Engineer: The target is the proteinase inhibitor I42 chagasin domain-containing protein from Mariniradius.

Target sequence: MKTLSEPNHGSEQLFQPKEHFKIELTSNPSTGYIWEVTKIDPSMLLMVYEDQIRYTSEKIGLGSLMIFEFEALKSGETDLELIYRRTWDPNSVMNRFYIKIQIQ

Starting minibinder: QDSEEEFEYYMKELRKNKGKFRRAKKYLPPEYQEILEEFAKENGLDPDDLSDDDFEDFFEYIYENEKEDERKIRNFLLYLKSLLRLFQ

Computed backbone of the complex, before any changes:
């Protein structure tokens, strides 16, 4: 299963129908910022798992990893975008993760 | 958390604006499109011209058929969540 993260922002990805992939993105929940999926076509991509794994590091304190898993559904081209923003302020966009996906 | 409570919450949110259920037709996974065709046939409906109420009944049909399968019901609830995010 392919896992994407911040270095994959802006990339073009190739999957086959029924293939799964993950997106793992870092967050700091203490600031109120979280990653949200903001652009998806559910006829092309199905989210099959969404989670947040919090961890404590002696070096940096609290952090979290947000995990999103998708299944590619049918042939074609689609986009997937997530935005890192505060839940109470949709205009507080701090970061963006975007990929273009080919399914064939 | 109780999958029935989560389902009812998403259905309530979808009901807030007329036409939201019909908008979901553009965004049906192939598996749910196949179920839609079965649902429409069983109810004497045209799968390409379902009303908002028919589409709501269709989502209830999926829930009732999938609620005993943990993986299927989880995937359906995530699909409904994705629709609500898309329609915000």
């Amino acid at each position: 299963m392919k896992t994407l993260s911040e270095p994959n922002h802006g990339s073009e990805q190739l999957f086959q129908p029924k293939e799964h992939f993950k997106i793992e993105l870092t967050s700091n929940p203490s600031t109120g910022y979280i990653w949200e999926v903001t652009k998806i076509d559910p006829s092309m991509l199905l989210m099959v798992y969404e989670d947040q794994i919090r961890y404590t590091s002696e070096k940096i304190g609290l952090g979290s990893l947000m995990i999103f898993e998708f299944e590619a559904l049918k042939s074609g081209e689609t986009d997937l975008e997530l935005i890192y923003r505060r839940t109470w302020d949709p205009n507080s966009v701090m970061n963006r993760f975007y990929i273009k996906i080919q399914i064939q | 958390q109780d999958s029935e409570e989560e389902f009812e919450y998403y259905m309530k949110e979808l009901r807030k604006n007329k036409g939201k259920f019909r908008r979901a037709k553009k965004y049906l996974p192939p598996e749910y499109q196949e179920i839609l065709e079965e649902f429409a046939k069983e109810n004497g409906l045209d799968p390409d011209d379902l009303s908002d109420d028919d589409f709501e009944d269709f989502f209830e049909y999926i829930y009732e058929n999938e609620k005993e399968d943990e993986r299927k019901i989880r995937n359906f609830l995530l699909y409904l969540k994705s629709l609500l995010r898309l329609f915000q």

Analyst: Every structure and binding effect discussed here is a computed prediction, not a measurement.

Engineer: What does L78→Y, in the binder's fifth helix, do?

Analyst: It is expected to reduce affinity sharply. L78 lies against the target's strand residues M47, V48 and Y49, and with tyrosine there the complex cannot be modelled reliably. The larger, stiffer ring may fit that surface poorly. The starting design remains the incumbent, our best so far.

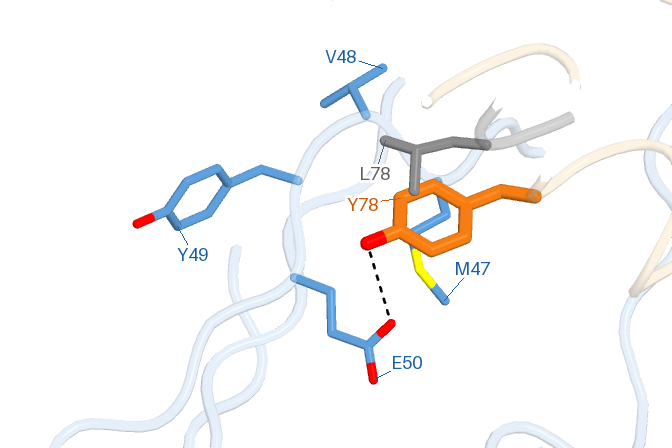
L78→Y beside target M47, V48, Y49 and E50, with the old side chain in gray, the new one in orange and target residues in blue. The close-ups each come from a single predicted structure, whose polar contacts are dashed; the text counts only contacts that most of the models share.

Engineer: And R85→E, farther along that helix?

Analyst: This mutation is also expected to reduce affinity greatly. The binder's R85 only grazes target V37, and the mutant has no dependable binding position. Glutamate could be repelled by nearby acidic target residues such as E50, though that is an inference. Arginine stays.

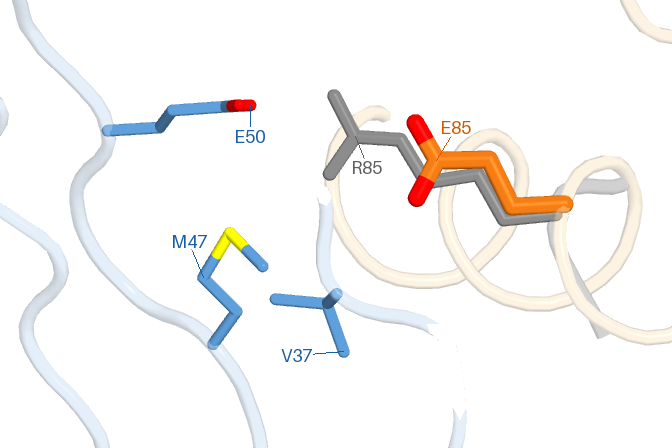
R85→E overlaid on the incumbent's pose, with target V37, M47 and E50.

Engineer: What about Y27→E together with L86→I?

Analyst: The pair is expected to reduce affinity by a wide margin and is dropped. Y27, in the second helix, rests on the target's loop residues D41 and P42, while L86, in the fifth, brushes I40 and P42. The mutant's placement is uncertain. Trading a ring for an acid beside D41 looks unfavorable, but the two mutations cannot be judged separately.

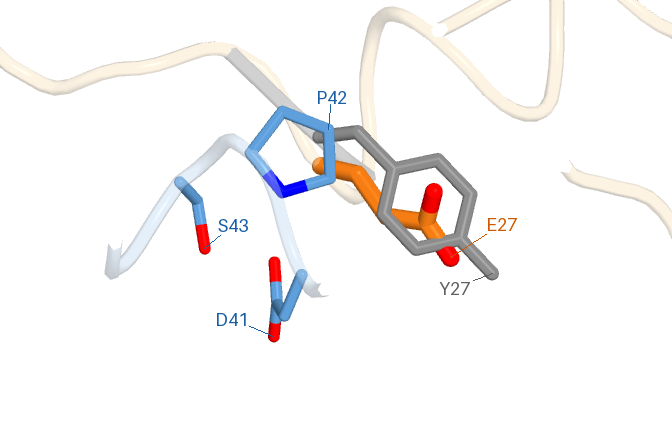
Y27→E overlaid on the incumbent's pose, with target D41, P42 and S43.

Engineer: How does K81→L fare?

Analyst: It is expected to reduce affinity steeply. K81, on the fifth helix, forms a salt bridge with target E50, which leucine cannot do. No trustworthy complex emerges, suggesting that the charge pair helps position the helix. Lysine is retained.

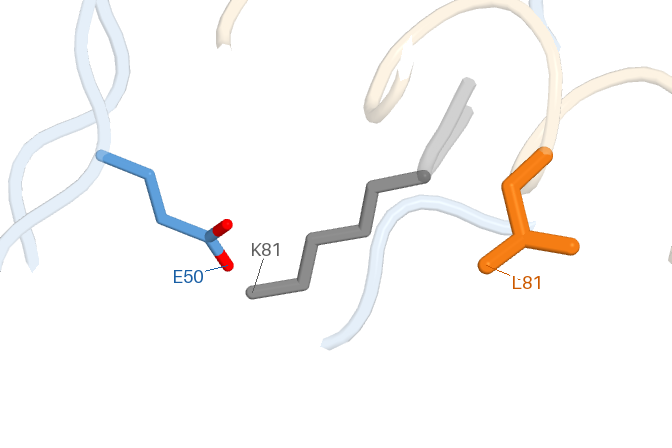
K81→L overlaid on the incumbent's pose, with target E50.

Engineer: What happens with R85→Y?

Analyst: That is expected to enhance affinity. Where arginine merely skimmed target V37, tyrosine makes a hydrogen bond to target E36. An uncharged ring with a polar tip may engage this strand better than a long, flexible, charged chain. This mutant becomes the incumbent.

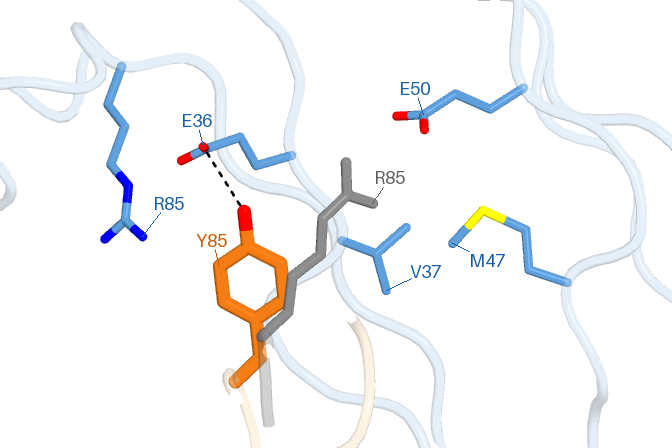
R85→Y with the target's E36, V37, M47, E50 and R85.

Engineer: With Y85 in place, what does Y27→K do?

Analyst: The mutation is expected to reduce affinity, so it is left out. Tyrosine covers target D41 and P42, whereas lysine forms a salt bridge with D41 and still touches P42. An exposed charge pair competes with water, and it may not make up for the broad ring that lay against the loop.

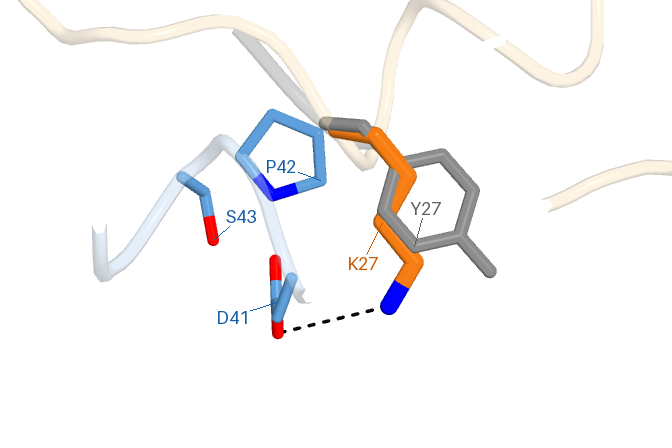
Y27→K with target D41, P42 and S43.

Engineer: What about L78→Y on this background?

Analyst: It is expected to reduce affinity here too, and leucine stays. Tyrosine keeps leucine's contacts with target M47, V48 and Y49, reaches E50 and hydrogen bonds to its backbone. The binder's S82 also settles against target P42. These added contacts do not explain the loss, though the ring may sit less comfortably than leucine.

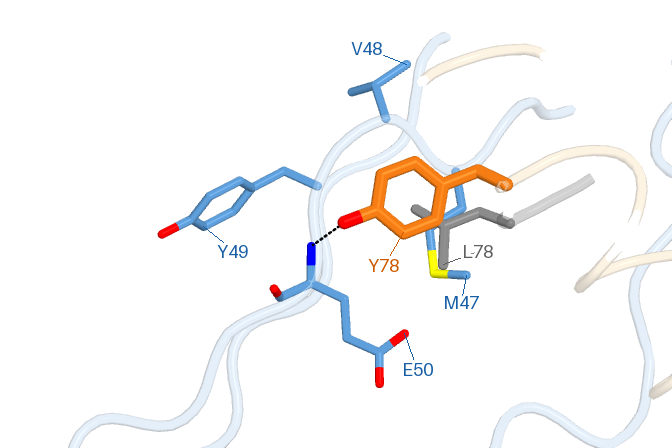
L78→Y in the Y85 design, with target M47, V48, Y49 and E50.

Engineer: And L28→V, in the loop after the second helix?

Analyst: That is expected to reduce affinity drastically and is not kept. L28 has only a glancing contact with target S43, yet the valine mutant cannot be placed with confidence. So faint a contact hardly accounts for this. Leucine may instead support the binder's own loop.

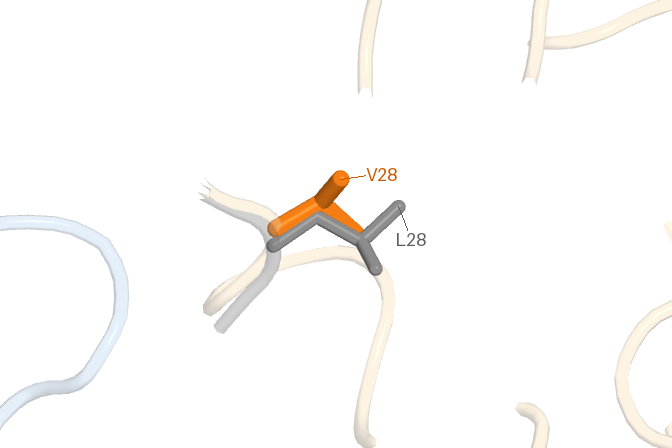
L28→V, with no target residue near enough to draw.

Engineer: What is the prediction for S82→I?

Analyst: It is expected to reduce affinity heavily. Serine, on the fifth helix, lightly touches target I40, P42 and M47, and isoleucine leaves the binding geometry unresolved. Those neighbors are nonpolar, but a side chain that branches close to the backbone may be the wrong shape for the gap. Serine remains.

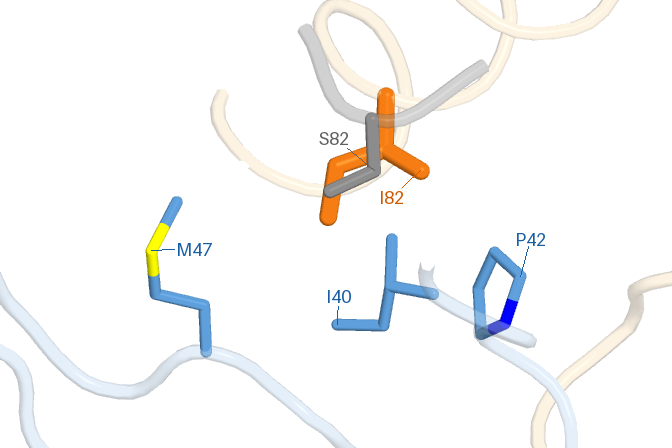
S82→I with target I40, P42 and M47.

Engineer: What if K26→D and L86→Y come together?

Analyst: Jointly they are expected to reduce affinity a great deal, and neither is adopted. K26, in the second helix, just reaches target S43, and L86 leans on P42. The mutant yields no reliable complex. An added acid near the loop carrying target D41, or a bulky ring against P42, could be responsible.

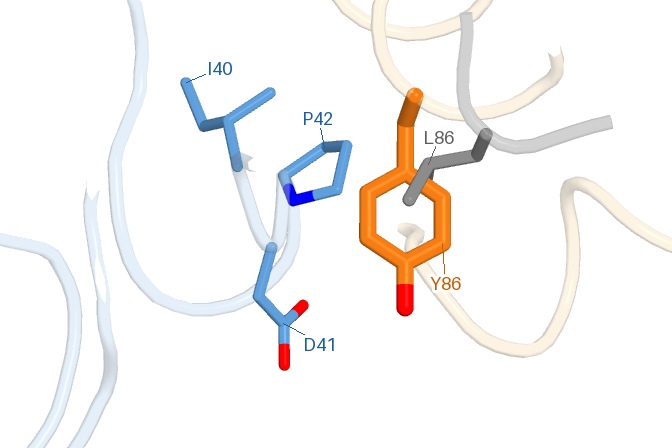
L86→Y with target I40, D41 and P42.

Engineer: How about Y27→T with P30→H?

Analyst: This mutant is expected to reduce affinity substantially, leaving the incumbent unchanged. Y27 lies over target D41 and P42, and P30, in the third helix, meets target L73. After the swaps, the binding position is in doubt. Threonine offers less surface and histidine lacks proline's backbone constraint, so either could matter.

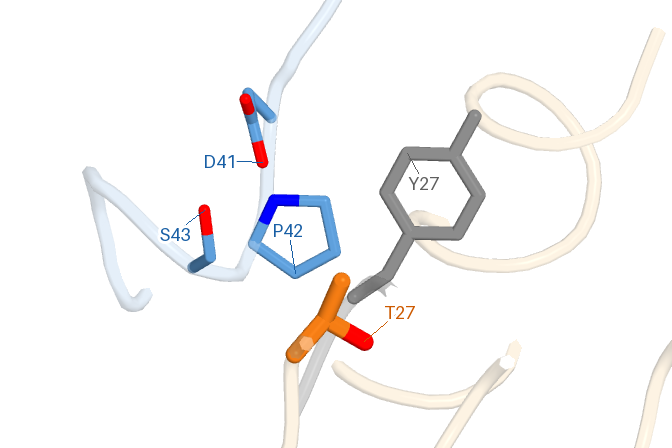
Y27→T with target D41, P42 and S43.

Engineer: What does L86→V do?

Analyst: It is expected to enhance affinity. Valine keeps leucine's contact with target P42, and the binder's S82 now rests against that proline too. The shorter side chain may let the helix nestle closer to the loop. The new incumbent carries Y85 and V86.

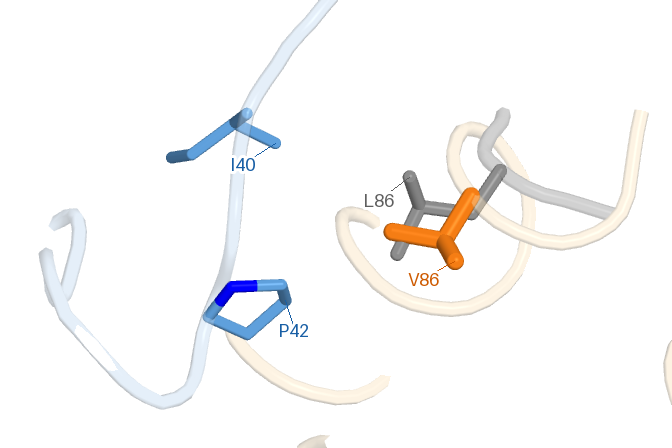
L86→V with target I40 and P42.

Engineer: And L78→Y alongside Y85 and V86?

Analyst: It is expected to reduce affinity strongly. Tyrosine again covers target M47, V48 and Y49 as leucine does, adding contact with E50 and a hydrogen bond to its backbone. The contacts alone give no reason for the drop, but leucine is favored on all three backgrounds, and it stays.

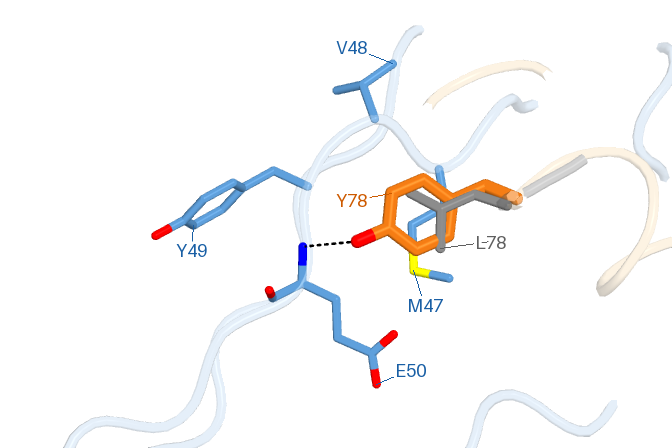
L78→Y in the Y85 and V86 design, with target M47, V48, Y49 and E50.

Engineer: What comes of Y79→W with Y85→R, both in the fifth helix?

Analyst: The combination is expected to reduce affinity severely and is discarded. Tryptophan keeps Y79's contact with target P42, hydrogen bonds to its backbone and reaches L46. The binder's Y85 now lies against target V37, while arginine bonds to that residue's backbone and touches T38, but comes close to the target's own positively charged R85.

Elsewhere, binder Y27 gains a backbone-to-backbone hydrogen bond with target S43, and binder P30 loses target L73. Charge repulsion and that lost contact may outweigh the new bonds, though neither mutation can be singled out.

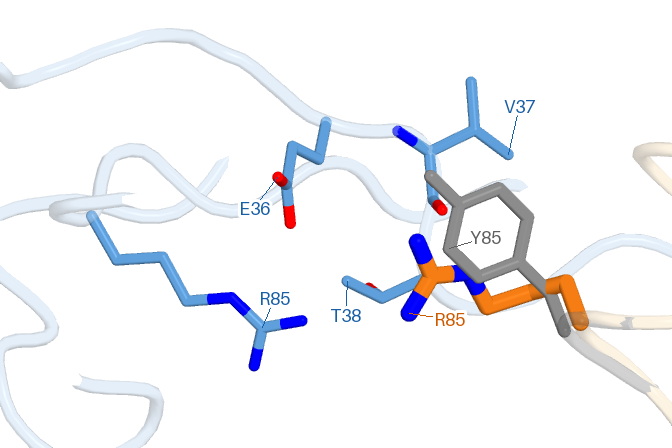
Y85→R with the target's E36, V37, T38 and R85.

Engineer: And N75→E with S82→Y, on the same helix?

Analyst: They are expected to reduce affinity considerably, so both are left behind. N75 sits against target L46 and V48, and S82 against P42, while the mutant has no well-defined placement. A charge beside nonpolar residues or a large ring in serine's space could each disturb the fit.

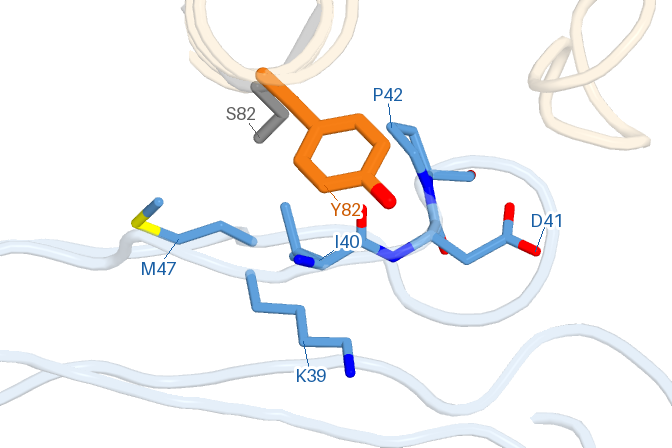
S82→Y overlaid on the incumbent's pose, with target K39, I40, D41, P42 and M47.

Engineer: What about Q33→R, in the third helix?

Analyst: It is expected to reduce affinity. Neither glutamine nor arginine makes a lasting contact with the target, so the interface offers no direct explanation. Glutamine is kept.

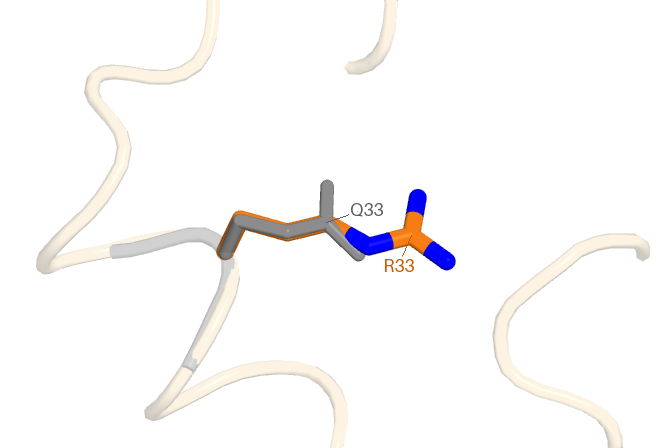
Q33→R, with no target residue near enough to draw.

Engineer: How do E4→K, in the first helix, and Y85→V fare together?

Analyst: They are expected to enhance affinity greatly. Position 4 has no consistent target contact as either residue. At 85, tyrosine's contact with target V37 gives way to valine's with T38 and I40, and binder S82 also gains I40. A compact nonpolar group plausibly seats the helix better, but the charge reversal at position 4 may contribute as well. Both mutations join V86 in the new incumbent.

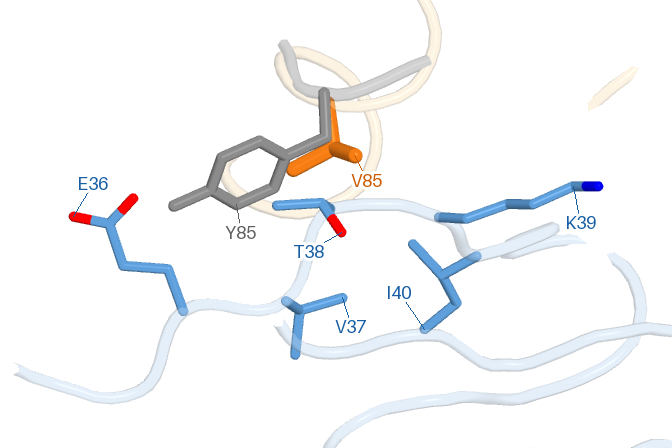
Y85→V with target E36, V37, T38, K39 and I40.

Engineer: What does S82→M do from there?

Analyst: It is expected to leave affinity about the same. Methionine keeps serine's contacts with target I40 and P42 and extends to V37 and M47, but binder V85 loses I40. The gains and the loss may cancel. A flexible, unbranched chain might fit where isoleucine seemed not to, although the background differs. The incumbent keeps serine.

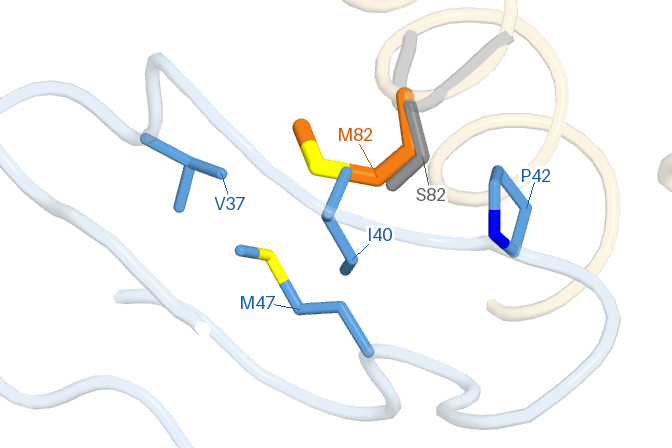
S82→M with target V37, I40, P42 and M47.

Engineer: And K12→S, in the first helix?

Analyst: Affinity is expected to be essentially unchanged. Neither lysine nor serine engages the target consistently, which fits a neutral result. The mutation is not carried forward.

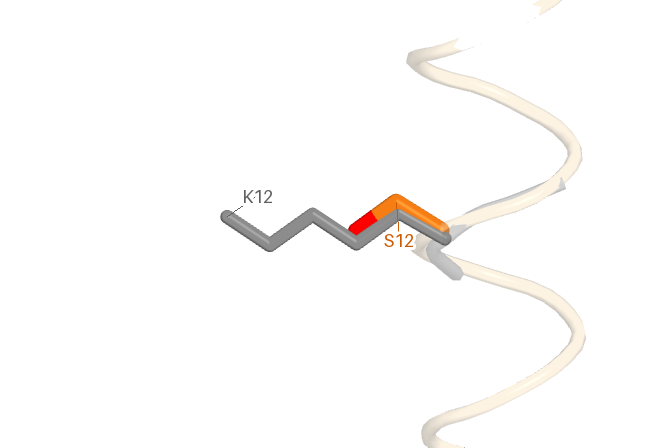
K12→S, with no target residue near enough to draw.

Engineer: Which design comes out best overall?

Analyst: The one that differs from the start by E4→K, R85→V and L86→V. These mutations together are expected to enhance affinity greatly, and the interface is predicted with confidence.

Final sequence: QDSKEEFEYYMKELRKNKGKFRRAKKYLPPEYQEILEEFAKENGLDPDDLSDDDFEDFFEYIYENEKEDERKIRNFLLYLKSLLVVFQ

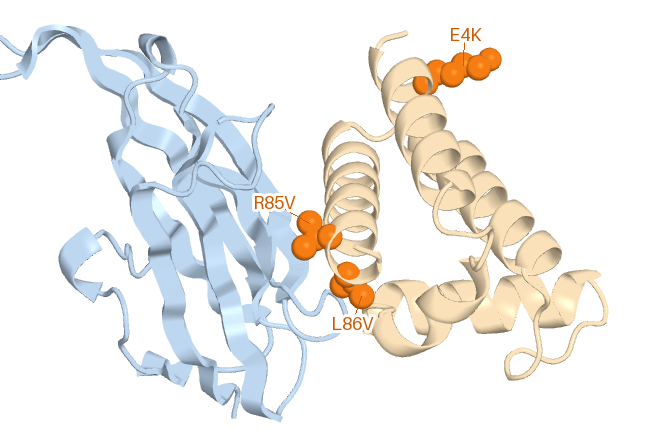
The final complex, with the target in pale blue, the binder in pale orange and side chains that differ from the start as orange spheres.

Engineer: So what does this target want from a binder?

Analyst: The predictions favor a helix laid across the target's M47 to E50 strand and its I40 to P42 loop. Binder L78 supplies an aliphatic side chain against M47, V48 and Y49, and K81 supplies a positive charge for E50. Near them, binder R74 hydrogen bonds to the backbone of target V48, N75 lies against L46 and V48, and Y79 against P42, though none of these three is changed on its own.

Farther along, compact side chains are favored: binder S82 against target I40 and P42, V85 against T38 and I40, and V86 against P42. Methionine is tolerated at 82, and V85 shares its credit with K4. From the other side, the ring of binder Y27 covers target D41 and P42, while binder P29 meets P42 and L73, and P30 meets L73.

The predictions argue against tyrosine at binder position 78, leucine at 81, isoleucine at 82, glutamate at 85 and lysine at 27. They also favor keeping L28 and Q33, despite how little these touch the target. On this surface, an added hydrogen bond or salt bridge often fails to improve predicted affinity, and the fit of the side chain appears to matter more.